Target: ribosomal protein eL8/eL30/eS12/Gadd45 domain-containing protein from a Clostridiales bacterium.

Target sequence: MEKQTENSRLLLTLGLAARAGALIYGTDMVCAALRRAKGAPLLVIEASDTSANTRKKLTDKCRHYKVRHIVVPHSMAALGRALGKGALAAVGIVDREFCRAVEKQLDGWRDSDEG

Starting minibinder: SAIRIIIRALKAMIELLEELLKGAGGGDGDDDDWTKEIIELLEDFLEIFERRIKKLVESSSSKDSDSKERKIVEKLFERLKKLVKELKKKRKKQ

Here is the predicted structure of the unmutated complex.
Amino acid sequence: MEKQTENSRLLLTLGLAARAGALIYGTDMVCAALRRAKGAPLLVIEASDTSANTRKKLTDKCRHYKVRHIVVPHSMAALGRALGKGALAAVGIVDREFCRAVEKQLDGWRDSDEG
Amino acid sequence: SAIRIIIRALKAMIELLEELLKGAGGGDGDDDDWTKEIIELLEDFLEIFERRIKKLVESSSSKDSDSKERKIVEKLFERLKKLVKELKKKRKKQ
């Protein structure tokens, strides 16, 4: 296997969240979990190369349940490798501090919003 | 269950740092840059979790189960801080 080109703070953060038991894996499980009264995702992370159908499904569900949904610049393959899984279209984060940690990485990535 | 996520998170961070300390004697420039990124990330985590841990400790609770888990969190948090400091010290000797 080639050495991984997707070393990133975001993927490492998600890997730590996985070890902490703070993630829900996969589009179907995330969508089902959005309905929970307890332990619902607080943030949904979607890979960059998902199908249009997957993108629409997650967008509609997150909008309906008023949960933040972010598409990140990492492929399904990269996301899966970082989490010890096969290719993954999405994960849900169920812990507030890990949501903050992920959002902090994305704020640095989006630093152009304030001009 | 929220405190158990914190315990598992601290343990995972400690394991990562222990792996980095074992490998600190070798590496090229790419590995050094990645180690720097990990240290900065873990310092961010320390700030984020410190606030939550401080609130947890400062809330008065006489429940025995809460007291045991708080002690575990405090122990792990102090261990993590020590490991981050140790790794930073090793890198500065370079």
């Amino acid at each position: 296997m080639e050495k991984q080109t997707e070393n990133s703070r975001l993927l490492l953060t998600l890997g730590l969240a996985a070890r902490a038991g703070a993630l829900i894996y996969g589009t179907d499980m995330v969508c089902a979990a959005l309905r929970r009264a307890k332990g619902a995702p607080l943030l949904v992370i979607e890979a960059s190369d998902t199908s249009a159908n997957t993108r629409k499904k997650l967008t509609d569900k997150c909008r309906h349940y008023k949960v933040r949904h972010i598409v990140v610049p990492h492929s399904m393959a990269a996301l899966g490798r970082a989490l010890g899984k096969g290719a993954l279209a999405a994960v849900g984060i169920v812990d507030r501090e890990f949501c903050r940690a992920v959002e902090k990485q994305l704020d640095g990535w989006r630093d152009s919003d304030e001009g | 269950s929220a405190i158990r996520i914190i315990i598992r998170a601290l343990k995972a961070m400690i394991e990562l740092l222990e792996e980095l300390l074992k490998g600190a004697g070798g590496g090229d420039g790419d590995d050094d840059d990645w180690t720097k990124e990990i240290i900065e990330l873990l310092e961010d985590f320390l700030e984020i979790f410190e606030r939550r841990i401080k609130k947890l400790v400062e809330s008065s609770s006489s429940k025995d189960s809460d007291s045991k888990e708080r002690k575990i969190v405090e122990k792990l948090f102090e261990r993590l801080k020590k490991l981050v400091k140790e790794l930073k010290k090793k890198r500065k000797k370079q």

All structures and effects on binding described here are computed predictions, not measurements.

## Variant 1

Problem: What does R8S/F45V/R52S do to the starting binder, our first template?

Solution: Predicted affinity is lower. Phe45 lies against target Thr13, Leu16, Phe98 and Ala101, whereas valine only grazes Ala101. Ser8 loses the arginine's hydrogen bond to the backbone of target Ala20. Ser52 trades salt bridges with target Asp95 and Glu97 for a hydrogen bond to Glu97. Any of these losses could contribute.

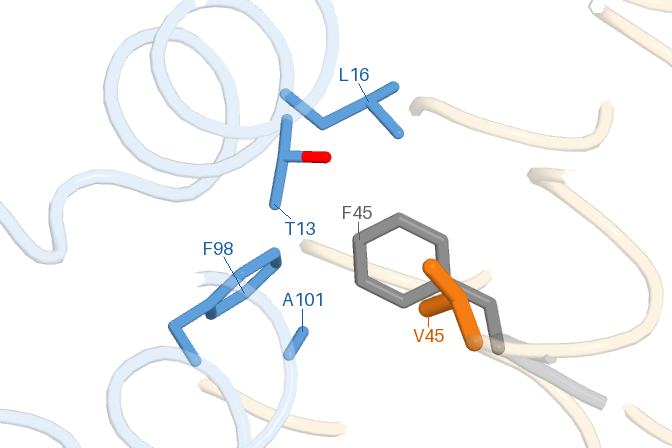
F45V near Thr13, Leu16, Phe98 and Ala101, with the old side chain gray, the new one orange and target residues blue. Throughout, dashed lines are the polar contacts of just the one model drawn; only those that persist from model to model count as bonds in the text.

## Variant 2

Problem: How does A12L/W34E fare?

Solution: It is predicted to bind far worse. In helix 1, Leu12 adds target Ala20 to alanine's contact with Arg19. In helix 2, glutamate gives up tryptophan's contacts with target Asn7, Ser8 and Leu12. Binder Met13, Leu16 and Ile38 also lose their hydrophobic partners, suggesting that the helices sit less snugly.

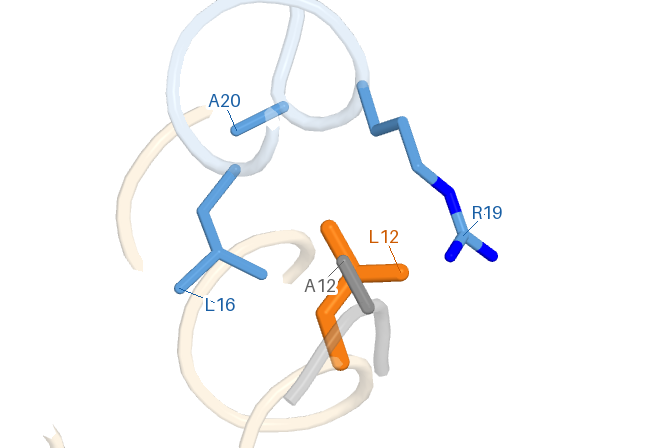
A12L beside target Leu16, Arg19 and Ala20.

## Variant 3

Problem: What happens with I5N/W34E?

Solution: The predicted effect is negative. Glu34 again finds no lasting partner, and the binder shifts. Position 5 moves from target Phe98 to Ala20, while binder Arg8 loses its hydrogen bond there. New contacts from binder Ala9, Leu41 and Ile48 apparently do not compensate.

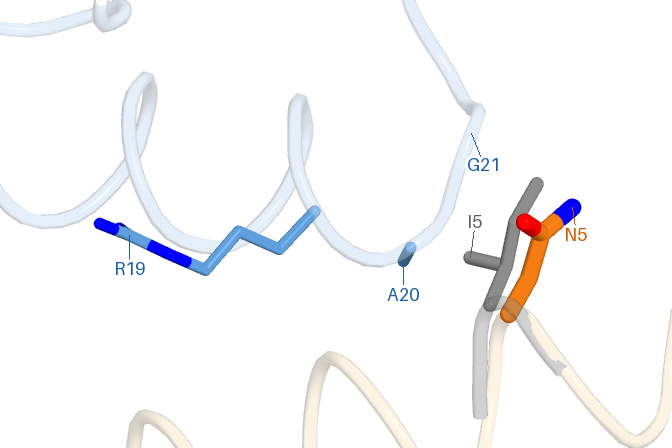
I5N near target Arg19, Ala20 and Gly21, with the old binder laid onto the new pose.

## Variant 4

Problem: What should we expect from I5N/R8S/L41M?

Solution: Predicted affinity is higher, and this becomes the template. Asn5 touches target Ala20, and Ser8 hydrogen-bonds to target Arg19, which loses its salt bridge with binder Glu15. Position 41 leaves target Arg9 and Leu12 for Leu16, a hydrophobic partner suited to flexible methionine. Binder Ile48 gains target Phe98, and binder Phe49 gains Ala20. Only L41M is new, but the other changes have never been paired without it, so credit belongs to the combination.

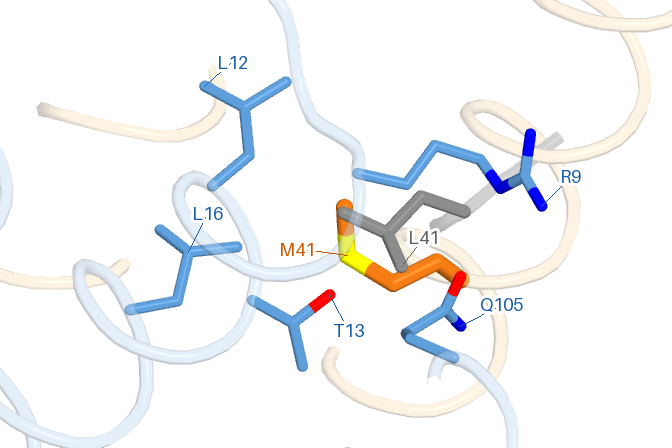
L41M among target Arg9, Leu12, Thr13, Leu16 and Gln105.

## Variant 5

Problem: How does the template respond to W34G/F49E?

Solution: The calculation strongly disfavors it and yields no reliable binding arrangement. In the template, Trp34 rests against target Arg9 and Leu12, and Phe49 against Ala20 and Phe98. Glycine can destabilize a helix, and glutamate brings charge to a nonpolar patch; either might be responsible.

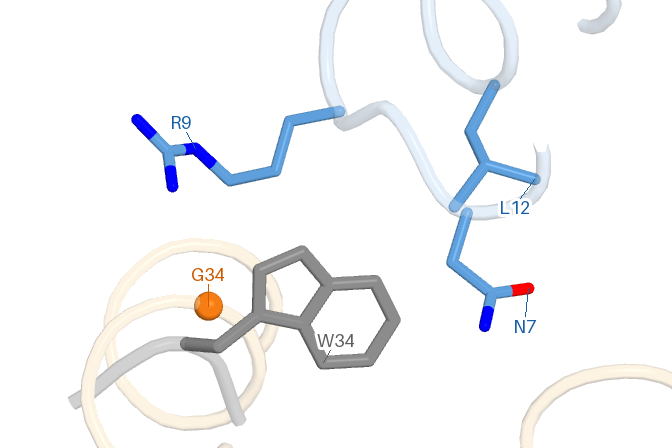
W34G near target Asn7, Arg9 and Leu12, with the variant laid onto the earlier pose.

## Variant 6

Problem: What is the effect of W34E/F77I?

Solution: It is predicted to bind better and becomes the template. Glu34 replaces tryptophan's packing with a salt bridge to target Arg9, a pairing absent from variants 2 and 3. Position 77, in helix 3, stays off the interface. The salt bridge is a plausible cause, perhaps enabled by the changes from variant 4, although an indirect effect of F77I remains possible.

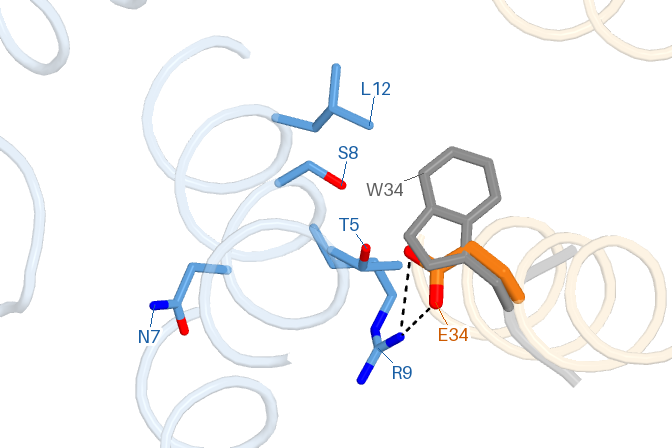
W34E near target Thr5, Ser8, Arg9 and Leu12.

## Variant 7

Problem: Where does M13I/G29V/D66T lead?

Solution: Predicted affinity is much lower. Ile13 still touches target Leu16, but binder Met41 no longer does. Positions 29 and 66 have no lasting target partners. Isoleucine branches close to the backbone and may fit less well than methionine, though the other changes could affect the fold.

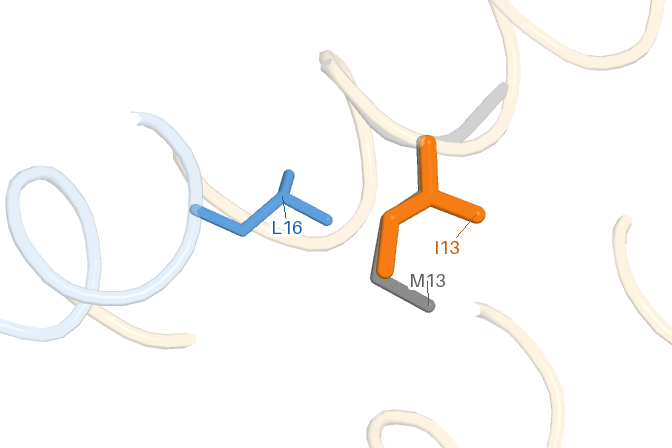
M13I beside target Leu16.

## Variant 8

Problem: What follows from E37K/F45V?

Solution: The pair is predicted to be tolerated, with no real gain, so the template stays. Lys37 retains contact with target Arg9 despite their like charges. Val45 keeps target Leu16 and Phe98 but loses Thr13 and Ala101, while binder Met41 gains target Gln105. A smaller hydrophobic residue can apparently serve at position 45 in this setting.

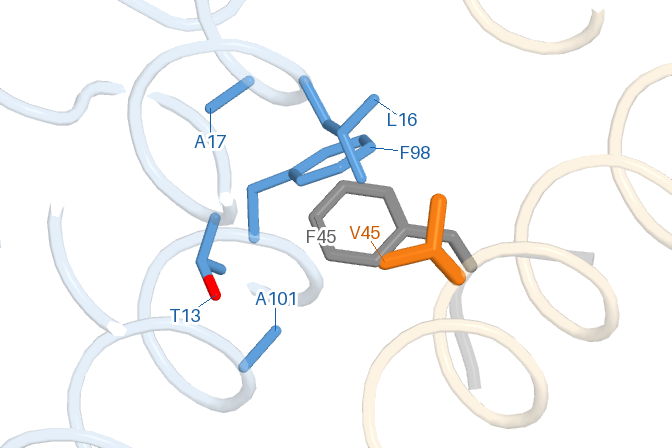
F45V among target Thr13, Leu16, Phe98 and Ala101.

## Variant 9

Problem: How does M13I/F49L compare with the template?

Solution: It is disfavored by the calculation. Ile13 keeps target Leu16, while Leu49 keeps Phe98 but no longer reaches Ala20. New contacts from binder Ser8, Ala9 and Phe45 apparently fall short of compensating. Both changes preserve hydrophobicity, so shape may matter too.

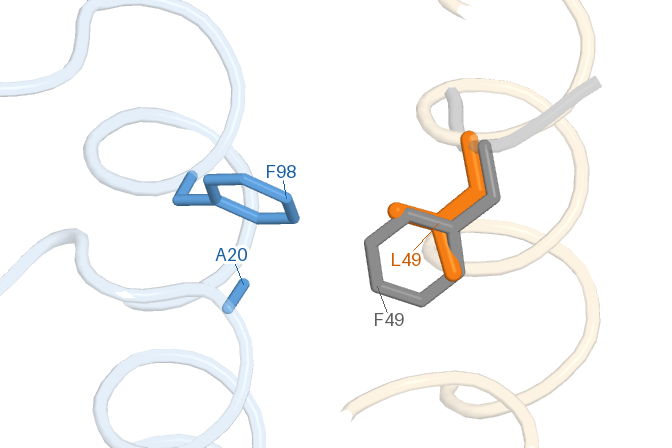
F49L beside target Ala20 and Phe98.

## Variant 10

Problem: What does E37K/V84I do?

Solution: Predicted affinity is essentially unchanged, and the template is retained. Lys37 again lies against target Arg9, and position 84 in helix 3 remains off the interface. Long, flexible side chains may let the two positive charges limit their repulsion.

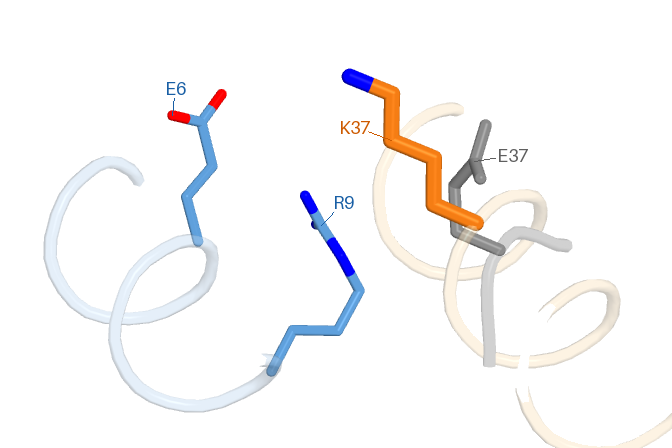
E37K near target Glu6 and Arg9.

## Variant 11

Problem: What is the outcome of M13I/V73A?

Solution: It is predicted to be very damaging. As in variant 7, Ile13 touches target Leu16 while binder Met41 loses it. Position 73 in helix 3 makes no lasting target contact. The same pattern with a different companion change strengthens the suspicion against M13I.

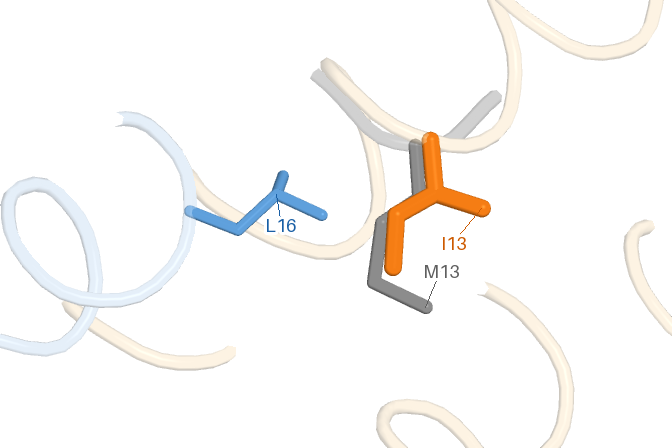
M13I next to target Leu16.

## Variant 12

Problem: How does A12L/M13I/K63S perform?

Solution: The predicted effect is strongly negative. Leu12 keeps target Arg19 and joins Ile13 against target Leu16, while binder Met41 moves from there to target Leu12. Position 63 stays off the interface. Crowding may displace Met41, but M13I accompanies that loss without A12L too, so their shares are unclear.

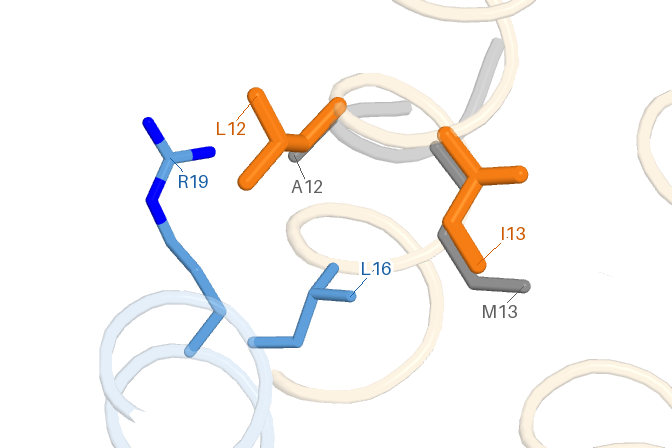
A12L and M13I beside target Leu16 and Arg19.

## Variant 13

Problem: What comes of E37M/F49S?

Solution: The variant is predicted to bind much worse. Met37 preserves the contact with target Arg9, but small, polar Ser49 loses both Ala20 and Phe98. Binder Ala9 gains target Ala20, while binder Met41 loses target Leu16. Since position 37 accepts even a charge reversal, F49S is the likelier cause.

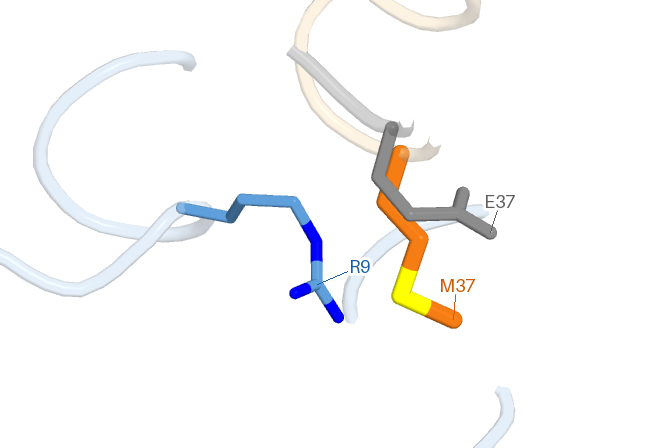
E37M beside target Arg9.

## Variant 14

Problem: What happens on introducing N5D/I48R/R52K?

Solution: Predicted affinity is far lower, and the binder cannot be placed with confidence. In the template, Asn5 touches target Ala20, Ile48 lies against Glu97 and Phe98, and Arg52 bridges Asp95 and Glu97 while touching Phe98. New charges at 5 and 48 may suit their nonpolar neighbors poorly, and lysine lacks arginine's broad hydrogen-bonding group.

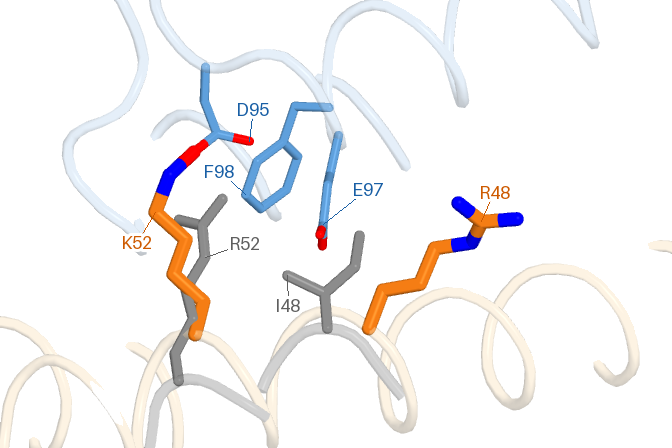
R52K and I48R near target Asp95, Glu97 and Phe98.

## Variant 15

Problem: What does T35V/E37K change?

Solution: The predicted effect is about neutral, leaving the template in place. Position 35 in helix 2 has no lasting target partner either way. Lys37 stays against target Arg9, and binder Met41 gains target Gln105 without evident benefit. Charge at position 37 again seems to matter little.

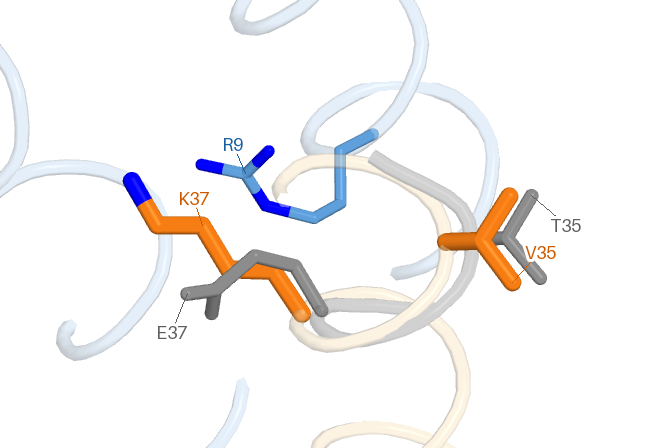
E37K and T35V near target Arg9.

## Variant 16

Problem: How does M13V/F45V/R52N turn out?

Solution: It is strongly disfavored by the calculation, with no dependable model of the complex. Shorter side chains replace Met13 at target Leu16, Phe45 at the patch around Phe98, and Arg52 at Asp95 and Glu97. F45V is tolerated in variant 8, which points toward the other changes or their combined effect.

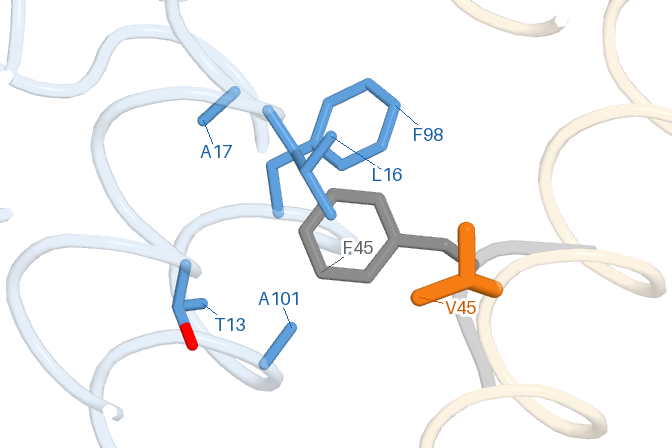
F45V near target Thr13, Leu16, Phe98 and Ala101, with the variant laid onto the earlier pose.

## The final design

Variant 6 is the best overall, carrying I5N/R8S/W34E/L41M/F77I. It is predicted to bind better than the starting design, and its interface is modelled with confidence.

Final sequence: SAIRNIISALKAMIELLEELLKGAGGGDGDDDDETKEIIEMLEDFLEIFERRIKKLVESSSSKDSDSKERKIVEKLIERLKKLVKELKKKRKKQ

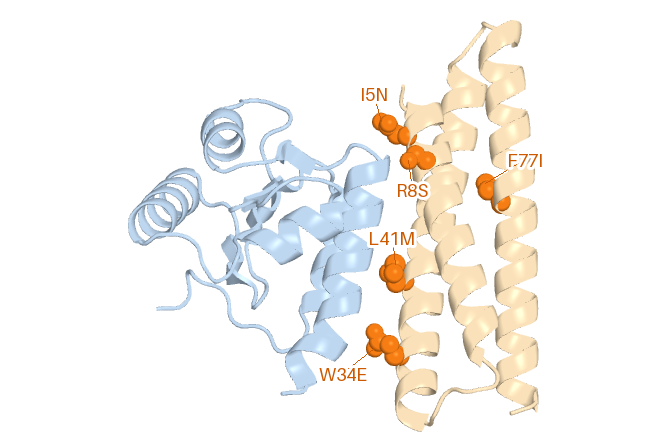
The final complex, with the target pale blue, the binder pale orange and side chains that differ from the start as orange spheres.

## What this target wants

The predictions favor a hydrophobic center supplied by helices 1 and 2. Binder Met13 and Met41 meet target Leu16, while Phe45, Ile48 and Phe49 cover target Phe98 and its neighbors. Position 45 can accept valine, but phenylalanine appears preferable at 49.

Around this center, the predictions favor complementary polar groups. Binder Glu34 pairs with target Arg9, Asp44 with Lys104, Arg51 with Glu97, and Arg52 with Asp95 and Glu97. Binder Ser8 hydrogen-bonds to target Arg19, with Asn5 beside Ala20. Glutamate at 34 appears useful only where it can reach Arg9, whereas position 37 accepts either charge.

Changes to avoid are branching near the backbone at binder position 13, extra bulk at 12, smaller or polar residues at 49, charge at 5 or 48, and replacement of Arg52. Each appears only in variants with lower predicted affinity, though always alongside other changes, so its individual cost remains an inference.